Q: What are the two sequences?

A: The target is a DUF736 domain-containing protein from Alphaproteobacteria: MIRIGEFREHGDGYSGRLEMLGLRAAVLILPATRSDVRNAPDFRVHAGETADGPEIGAAWKRTGERAGAYLAVVVDDPQLPRAIRANLFRPTIEGQPHLLFWQRNRRRRETEQQ

The starting binder is a nanobody, numbered sequentially rather than by an antibody scheme: QVQLVESGGGVVQPGRSLRLSCAASGSVGSIYLMGWYRQAPGKQRELVASIYVSDNATNYADSVKGRFTISRDNSKNTMYLQMNSLKPEDTAVYYCYAWEVYEDSDGDPDINLYWGQGTQVTVSS

Predicted complex (target, then binder):
């Protein structure tokens, strides 16, 4: 619904930026290595233009009935008042960027799992 | 819920070393990334180092590369930061942090970010 960034393919990942009220930041989305941790992210999200930037989030491959393949993205950092949850969709027209849309209602973890 | 407890801070002379520890407890099996941030007086909190659980891939701030080493013990419950060749500029409160991956009530993966309470490192003559 609300666009908060745009990305282009960069190697096996994506390079782009977040553009929100009071925030404009370069972001790099890189493939993660295979993991034994359940539901480990498919991608690592770094601030900046290189892998040397801090890890600020993660992403997972998803398939939507209408959207097809997309990424579910979560970004969090001490400078953010709360985590940003969004979806990265492929362009419908070749040559256009992948767009990142803010997700208002993300499902929450069960609090009694502690 | 994950609880993180730092230890190993203190006062040392420039050029000396310290080793910080971060013990994780609670639902630790779902942690996929751990690391350290630091905050000096009057400055913003900054990433120092991080390590991925799956492959031990590491990331370091430019200011500490070659001097600091992050590691995990094989139990996956404790992370360390070896700080060598300490400089006055390294003076800060150091915070352990961890990313937990979990499945929300609809079965979709998500992450939580946990913080320790911090440990003071002071490098001065």
């Amino acid at each position: 619904m609300i666009r908060i960034g745009e990305f282009r393919e960069h190697g096996d990942g994506y390079s782009g930026r977040l553009e929100m009220l009071g925030l404009r930041a370069a972001v790099l989305i890189l493939p993660a290595t295979r993991s034994d941790v359940r539901n480990a992210p498919d991608f690592r999200v770094h601030a900046g233009e290189t892998a040397d930037g801090p890890e600020i989030g993660a992403a997972w491959k998803r398939t939507g009935e209408r959207a097809g393949a997309y990424l579910a993205v979560v970004v969090d950092d001490p400078q953010l008042p709360r985590a940003i949850r969004a979806n990265l969709f492929r362009p419908t027209i070749e040559g256009q960027p992948h767009l990142l849309f803010w997700q208002r209602n993300r499902r929450r973890r069960e609090t009694e799992q502690q | 819920q994950v609880q993180l407890v730092e230890s190993g801070g203190g006062v040392v002379q420039p050029g000396r070393s310290l080793r910080l520890s971060c013990a994780a407890s609670g639902s630790v099996g779902s942690i996929y990334l751990m690391g350290w941030y630091r905050q000096a007086p009057g400055k913003q909190r900054e990433l120092v180092a991080s390590i991925y659980v799956s492959d031990n891939a590491t990331n370091y701030a430019d200011s500490v590369k070659g001097r600091f080493t992050i590691s995990r013990d094989n139990s996956k419950n404790t992370m360390y930061l070896q700080m060598n060749s300490l400089k006055p500029e390294d003076t800060a409160v150091y915070y352990c942090y961890a990313w937990e991956v979990y499945e929300d009530s609809d079965g979709d993966p998500d992450i939580n970010l946990y913080w320790g309470q911090g440990t003071q490192v002071t490098v001065s003559s």

Q: Where does it sit?

A: It covers target strands carrying R44, I56, G57, W60 and V74, and nearby loops carrying T33, N39, P41, E55 and P78, using all three CDRs and part of its framework. Every structure and binding change here is a computational prediction, not an observation. Each trial alters the binder and is compared with the template, the best design so far.

Q: Does D55T, in CDR2, give the target a stronger partner?

A: No, an equivalent one is predicted. Aspartate hydrogen-bonds to target T33 and forms a salt bridge with R44; threonine rests against target R34 instead. New hydrogen bonds from binder Y52 and S54 may compensate. The template stays.

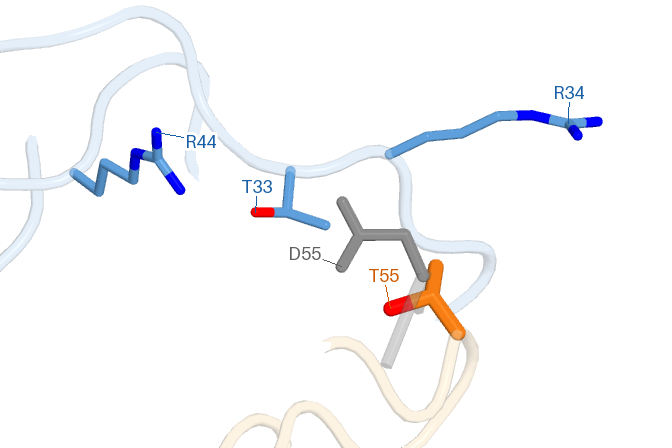
D55T near target T33, R34 and R44, with the old side chain gray, the new one orange and target residues blue. The close-ups each come from a single predicted structure, whose polar contacts are dashed; the text counts only contacts that most of the models share.

Q: Is Y32L/S54L/N59D a gain, a loss or neutral?

A: A predicted loss. In CDR1, leucine keeps tyrosine's contact with target P41, while in CDR2, L54 meets target V37 rather than S35. N59D trades a hydrogen bond to the target's G53 backbone for a negative charge near its E55. Repulsion is plausible, but no substitution is isolated.

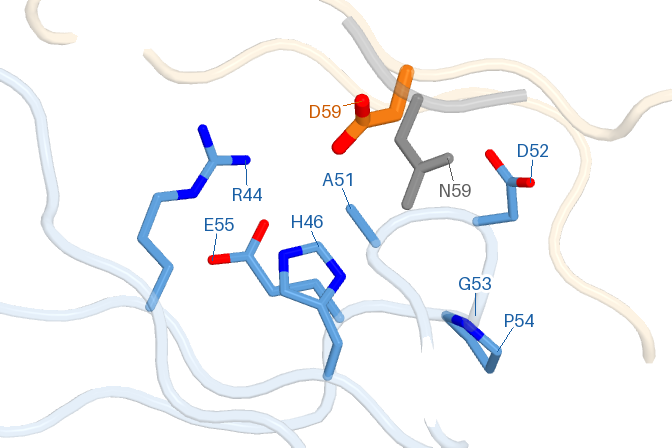
N59D beside target D52, G53 and E55.

Q: Is Y52F, in CDR2, an upgrade?

A: It is a sideways move in the model. Either ring lies against target R44 and E55, so the hydroxyl seems dispensable.

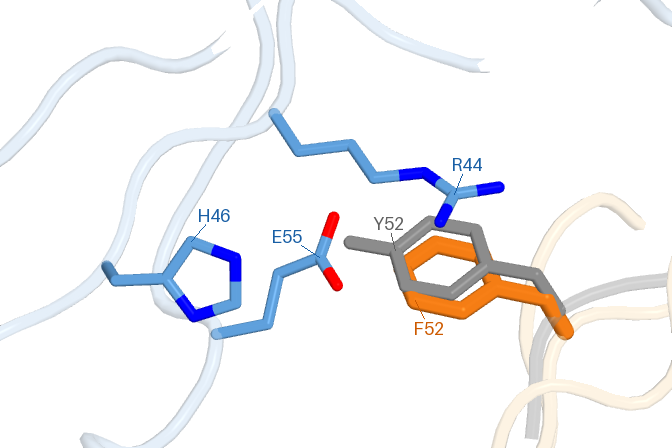
Y52F with target R44, H46 and E55.

Q: Does D108S/I111R, in CDR3, make a stronger partner?

A: No, a far weaker one is predicted. Serine reduces the salt bridge with target R62 to a hydrogen bond. Arginine leaves isoleucine's place on target W60 and V74 and reaches E55. That new salt bridge may poorly repay the lost hydrophobic packing, though either substitution could be responsible.

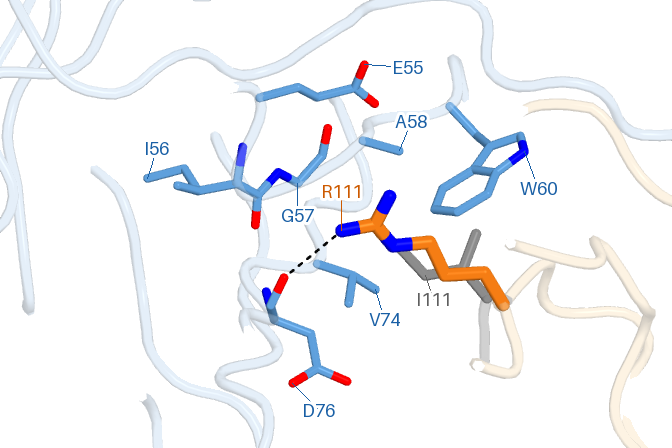
I111R among target E55, W60 and V74.

Q: How would you label Y32H?

A: As a computed loss. Histidine still touches target P41, so the contacts leave the reason unclear. Perhaps a smaller, more polar ring covers proline less well.

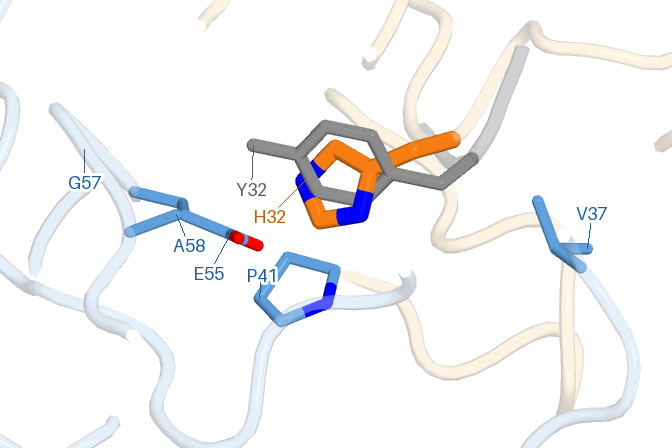
Y32H near target V37 and P41.

Q: Is I31F/Y52W/E100D an upgrade?

A: No, the prediction is a sideways move. Binder position 31 only grazes target V37 before and after, and position 100 has no stable partner. Tryptophan stays on target R44, leaves E55, meets A32 and hydrogen-bonds to T33, while binder D55 loses its bond to that threonine. The exchanges may cancel.

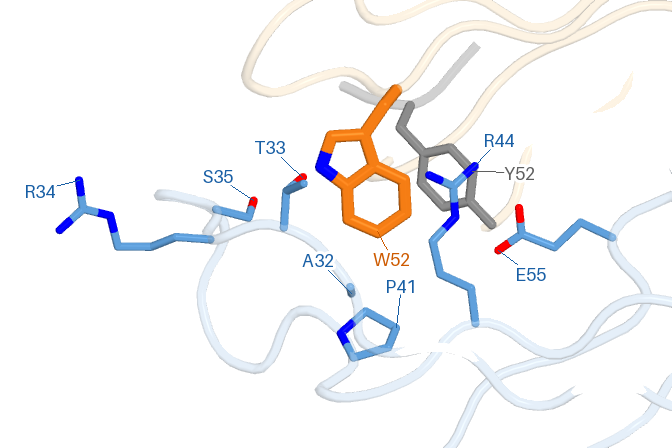
Y52W with target A32, T33, R44 and E55.

Q: Does D110T, in CDR3, give a stronger partner?

A: An equivalent one is expected. The salt bridge with target R85 disappears, and threonine only brushes W60, V74 and R85. That charge pair appears replaceable here.

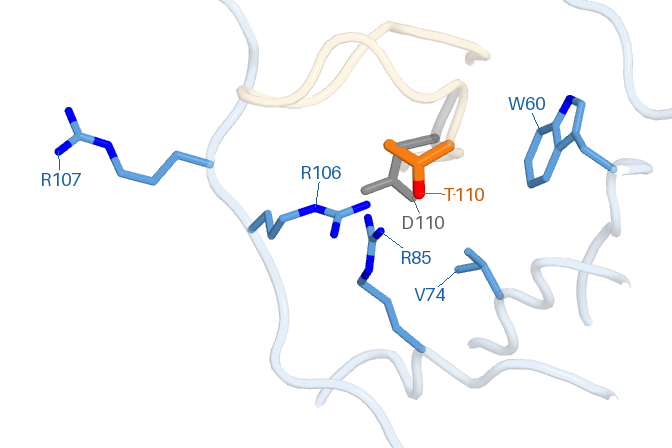
D110T near target W60, V74 and R85.

Q: Gain, loss or neutral for Y52P/S105G?

A: Neutral, as modelled. Proline keeps the contact with target R44 but not E55. In CDR3, serine hardly reaches the target, whereas glycine makes a backbone hydrogen bond with target R108. Binder position 52 seems tolerant even without an aromatic ring.

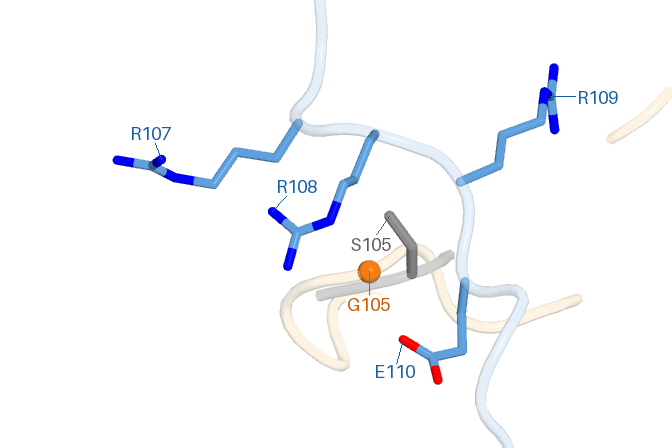
S105G beside target R108 and E110.

Q: Is Y32S/D108L/P109V an upgrade?

A: No, it is a large predicted downgrade, with no reliable binding pose. The original residues touch target P41, pair with R62, and lie against N39 and W60, respectively. Losing a ring, a charge and proline's rigidity together leaves the cause unresolved.

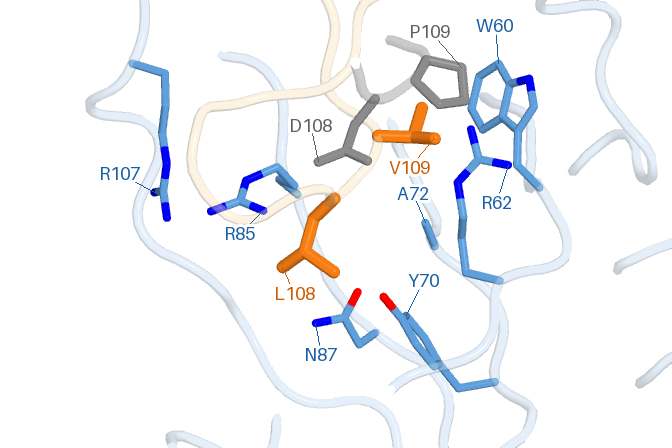
P109V and D108L with target W60, R62 and R85.

Q: Does I31N/W99F make a stronger partner?

A: A far weaker one is predicted, and again the model cannot place it confidently. Binder I31 only skims target V37, while W99, in CDR3, covers target I56 and G57. Phenylalanine may cover less without offering anything in return, but I31N could also matter.

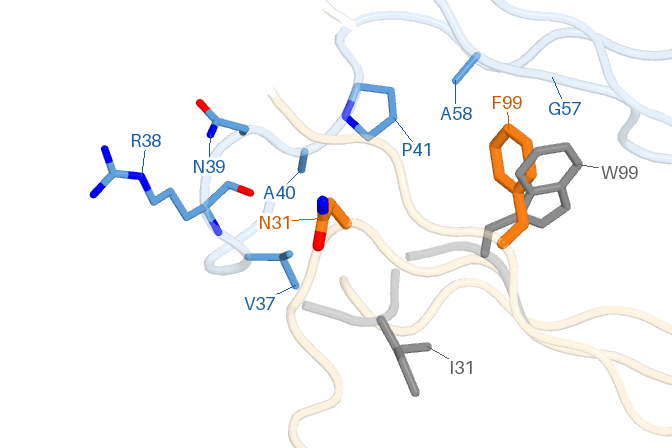
W99F and I31N, laid onto the earlier design's pose, near target V37, P41 and G57.

Q: Which label fits D55S/V101A?

A: A predicted gain, and it becomes the template. Serine gives up aspartate's bonds to target T33 and R44. In CDR3, alanine keeps valine's contact with target N39 but not W60. Binder Y32 now reaches target V37, and binder S54 bonds to the target's D36 backbone. Smaller side chains may let the loops settle differently, but neither earns the credit alone.

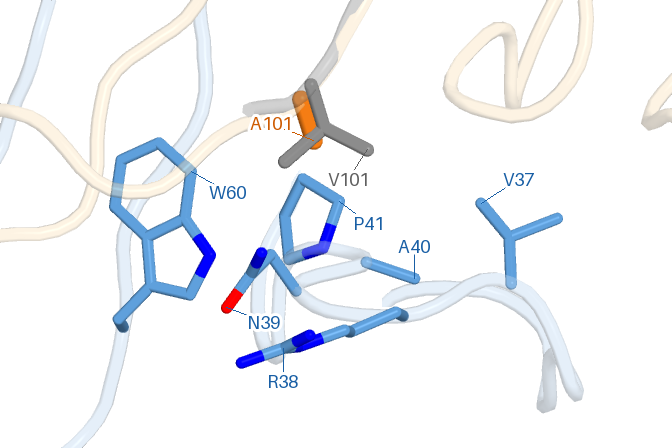
V101A near target N39 and W60.

Q: Is N112E, in CDR3, an upgrade?

A: Yes, a predicted upgrade, and it is carried forward. Asparagine hardly touches target R108, whereas glutamate forms a salt bridge with it. Binder E100 and Y102 also engage that arginine, suggesting that the added charge helps draw this basic stretch against CDR3.

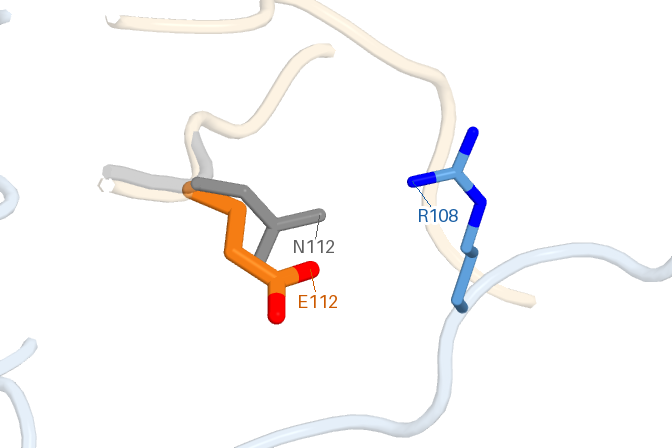
N112E with target R108.

Q: Does D110G give a stronger partner?

A: No, a weaker one is predicted. The salt bridge with target R85 goes, although binder P109 gains a backbone bond to that residue. Since threonine also loses the bridge without penalty on the earlier template, glycine's flexibility or the changed surroundings may matter.

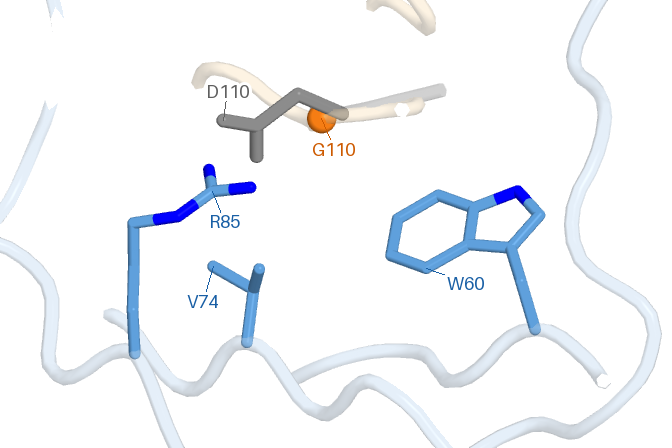
D110G near target W60, V74 and R85.

Q: Is E103I/D110N, in CDR3, a gain, a loss or neutral?

A: A large computed loss. In this template, binder E103 pairs with target R38 and R109, while isoleucine merely rests on target N39. Asparagine also drops the bridge to target R85. Removing both acids probably suits these arginines poorly, though their shares cannot be separated.

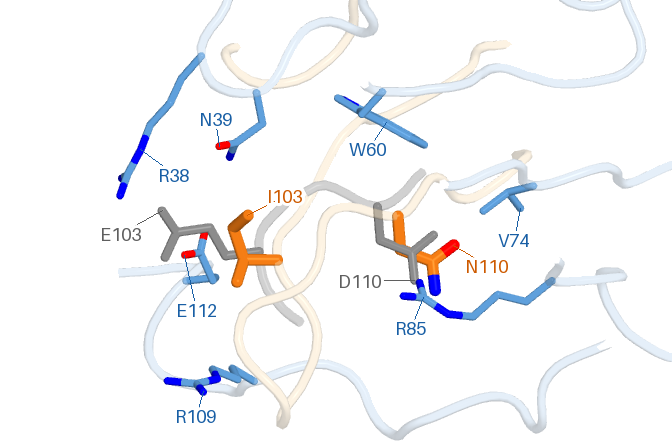
E103I and D110N with target R38, N39, R85 and R109.

Q: Is S55D/W99K/D110G an upgrade?

A: Yes, a predicted upgrade, and the new template. Restoring binder D55 recovers the bonds to target T33 and R44. Lysine exchanges tryptophan's packing on target I56, G57 and D76 for a salt bridge with E55 and a hydrogen bond to the D76 backbone, a sensible match for an acidic patch. Glycine again forfeits the bridge to target R85. As D110G alone is unfavorable, the other two may outweigh it, or the combination may change its effect.

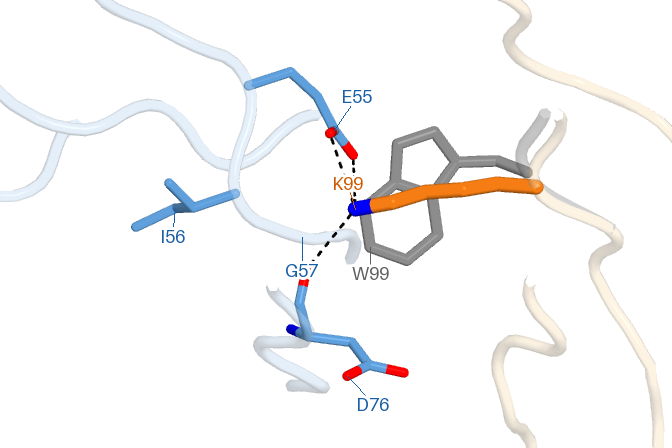
W99K among target E55, I56, G57 and D76.

Q: Does I111E make a stronger partner?

A: No, the model predicts a weaker one. Isoleucine sits on target G57, W60 and V74. Glutamate keeps only V74 and brings its charge near target E55 and D76. Both lost packing and repulsion are plausible, and the earlier arginine also abandons W60.

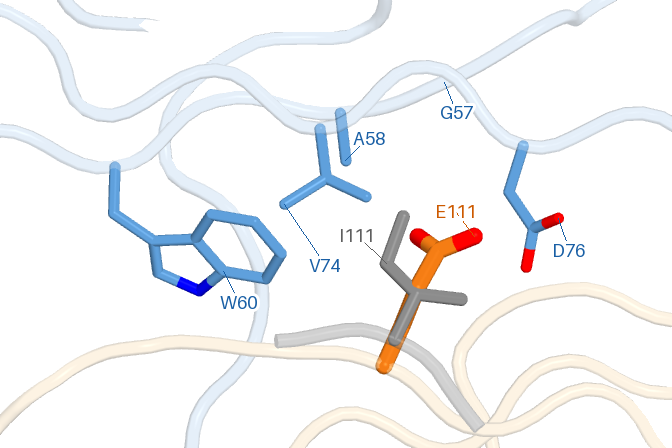
I111E near target W60, V74 and D76.

Q: How would you label Y32D/P109F?

A: As a large predicted loss. Aspartate gains a salt bridge with target R44 but gives up tyrosine's packing on P41 and A58. Phenylalanine keeps proline's contacts with target W60, R62 and R85, loses A72, and may loosen the loop. Either substitution could account for the result.

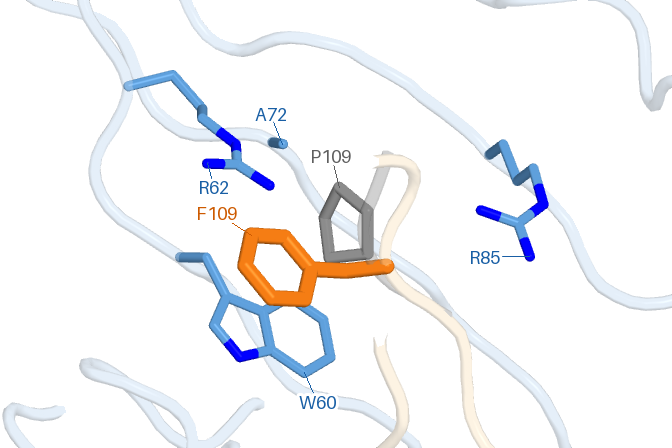
P109F with target W60, R62, A72 and R85.

Q: Which design comes out best overall?

A: The one carrying W99K/V101A/D110G/N112E, with binder D55 restored. It has a confidently modelled interface and is predicted to bind far better than the start: QVQLVESGGGVVQPGRSLRLSCAASGSVGSIYLMGWYRQAPGKQRELVASIYVSDNATNYADSVKGRFTISRDNSKNTMYLQMNSLKPEDTAVYYCYAKEAYEDSDGDPGIELYWGQGTQVTVSS

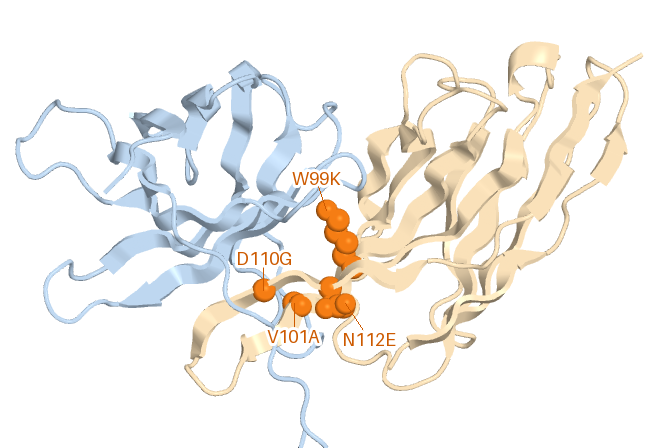
The final complex, with the target pale blue, the binder pale orange and side chains that differ from the start as orange spheres.

Q: What does this target want from a binder?

A: The predictions favor compact nonpolar residues against target W60 and V74, supplied by binder I111 and neighboring P109, and tyrosine at binder position 32 against target P41. The evidence is most direct for positions 111 and 32, where single substitutions weaken predicted binding.

Around that core, they favor matched charges. Binder K99 faces the target's acidic E55 and D76, while binder D108 and E100 meet target R62 and R108. Glutamate at binder position 112 helps on its own and E103 seems worth keeping, although neither is a steady contact in the final model. Binder positions 52 and 55 are more forgiving, and position 110 depends on its replacement and context.

The predictions argue against charge at binder position 111, extra acids near target E55, and stripping acids from the target's arginines. A new salt bridge does not guarantee better predicted binding, especially when it costs packing.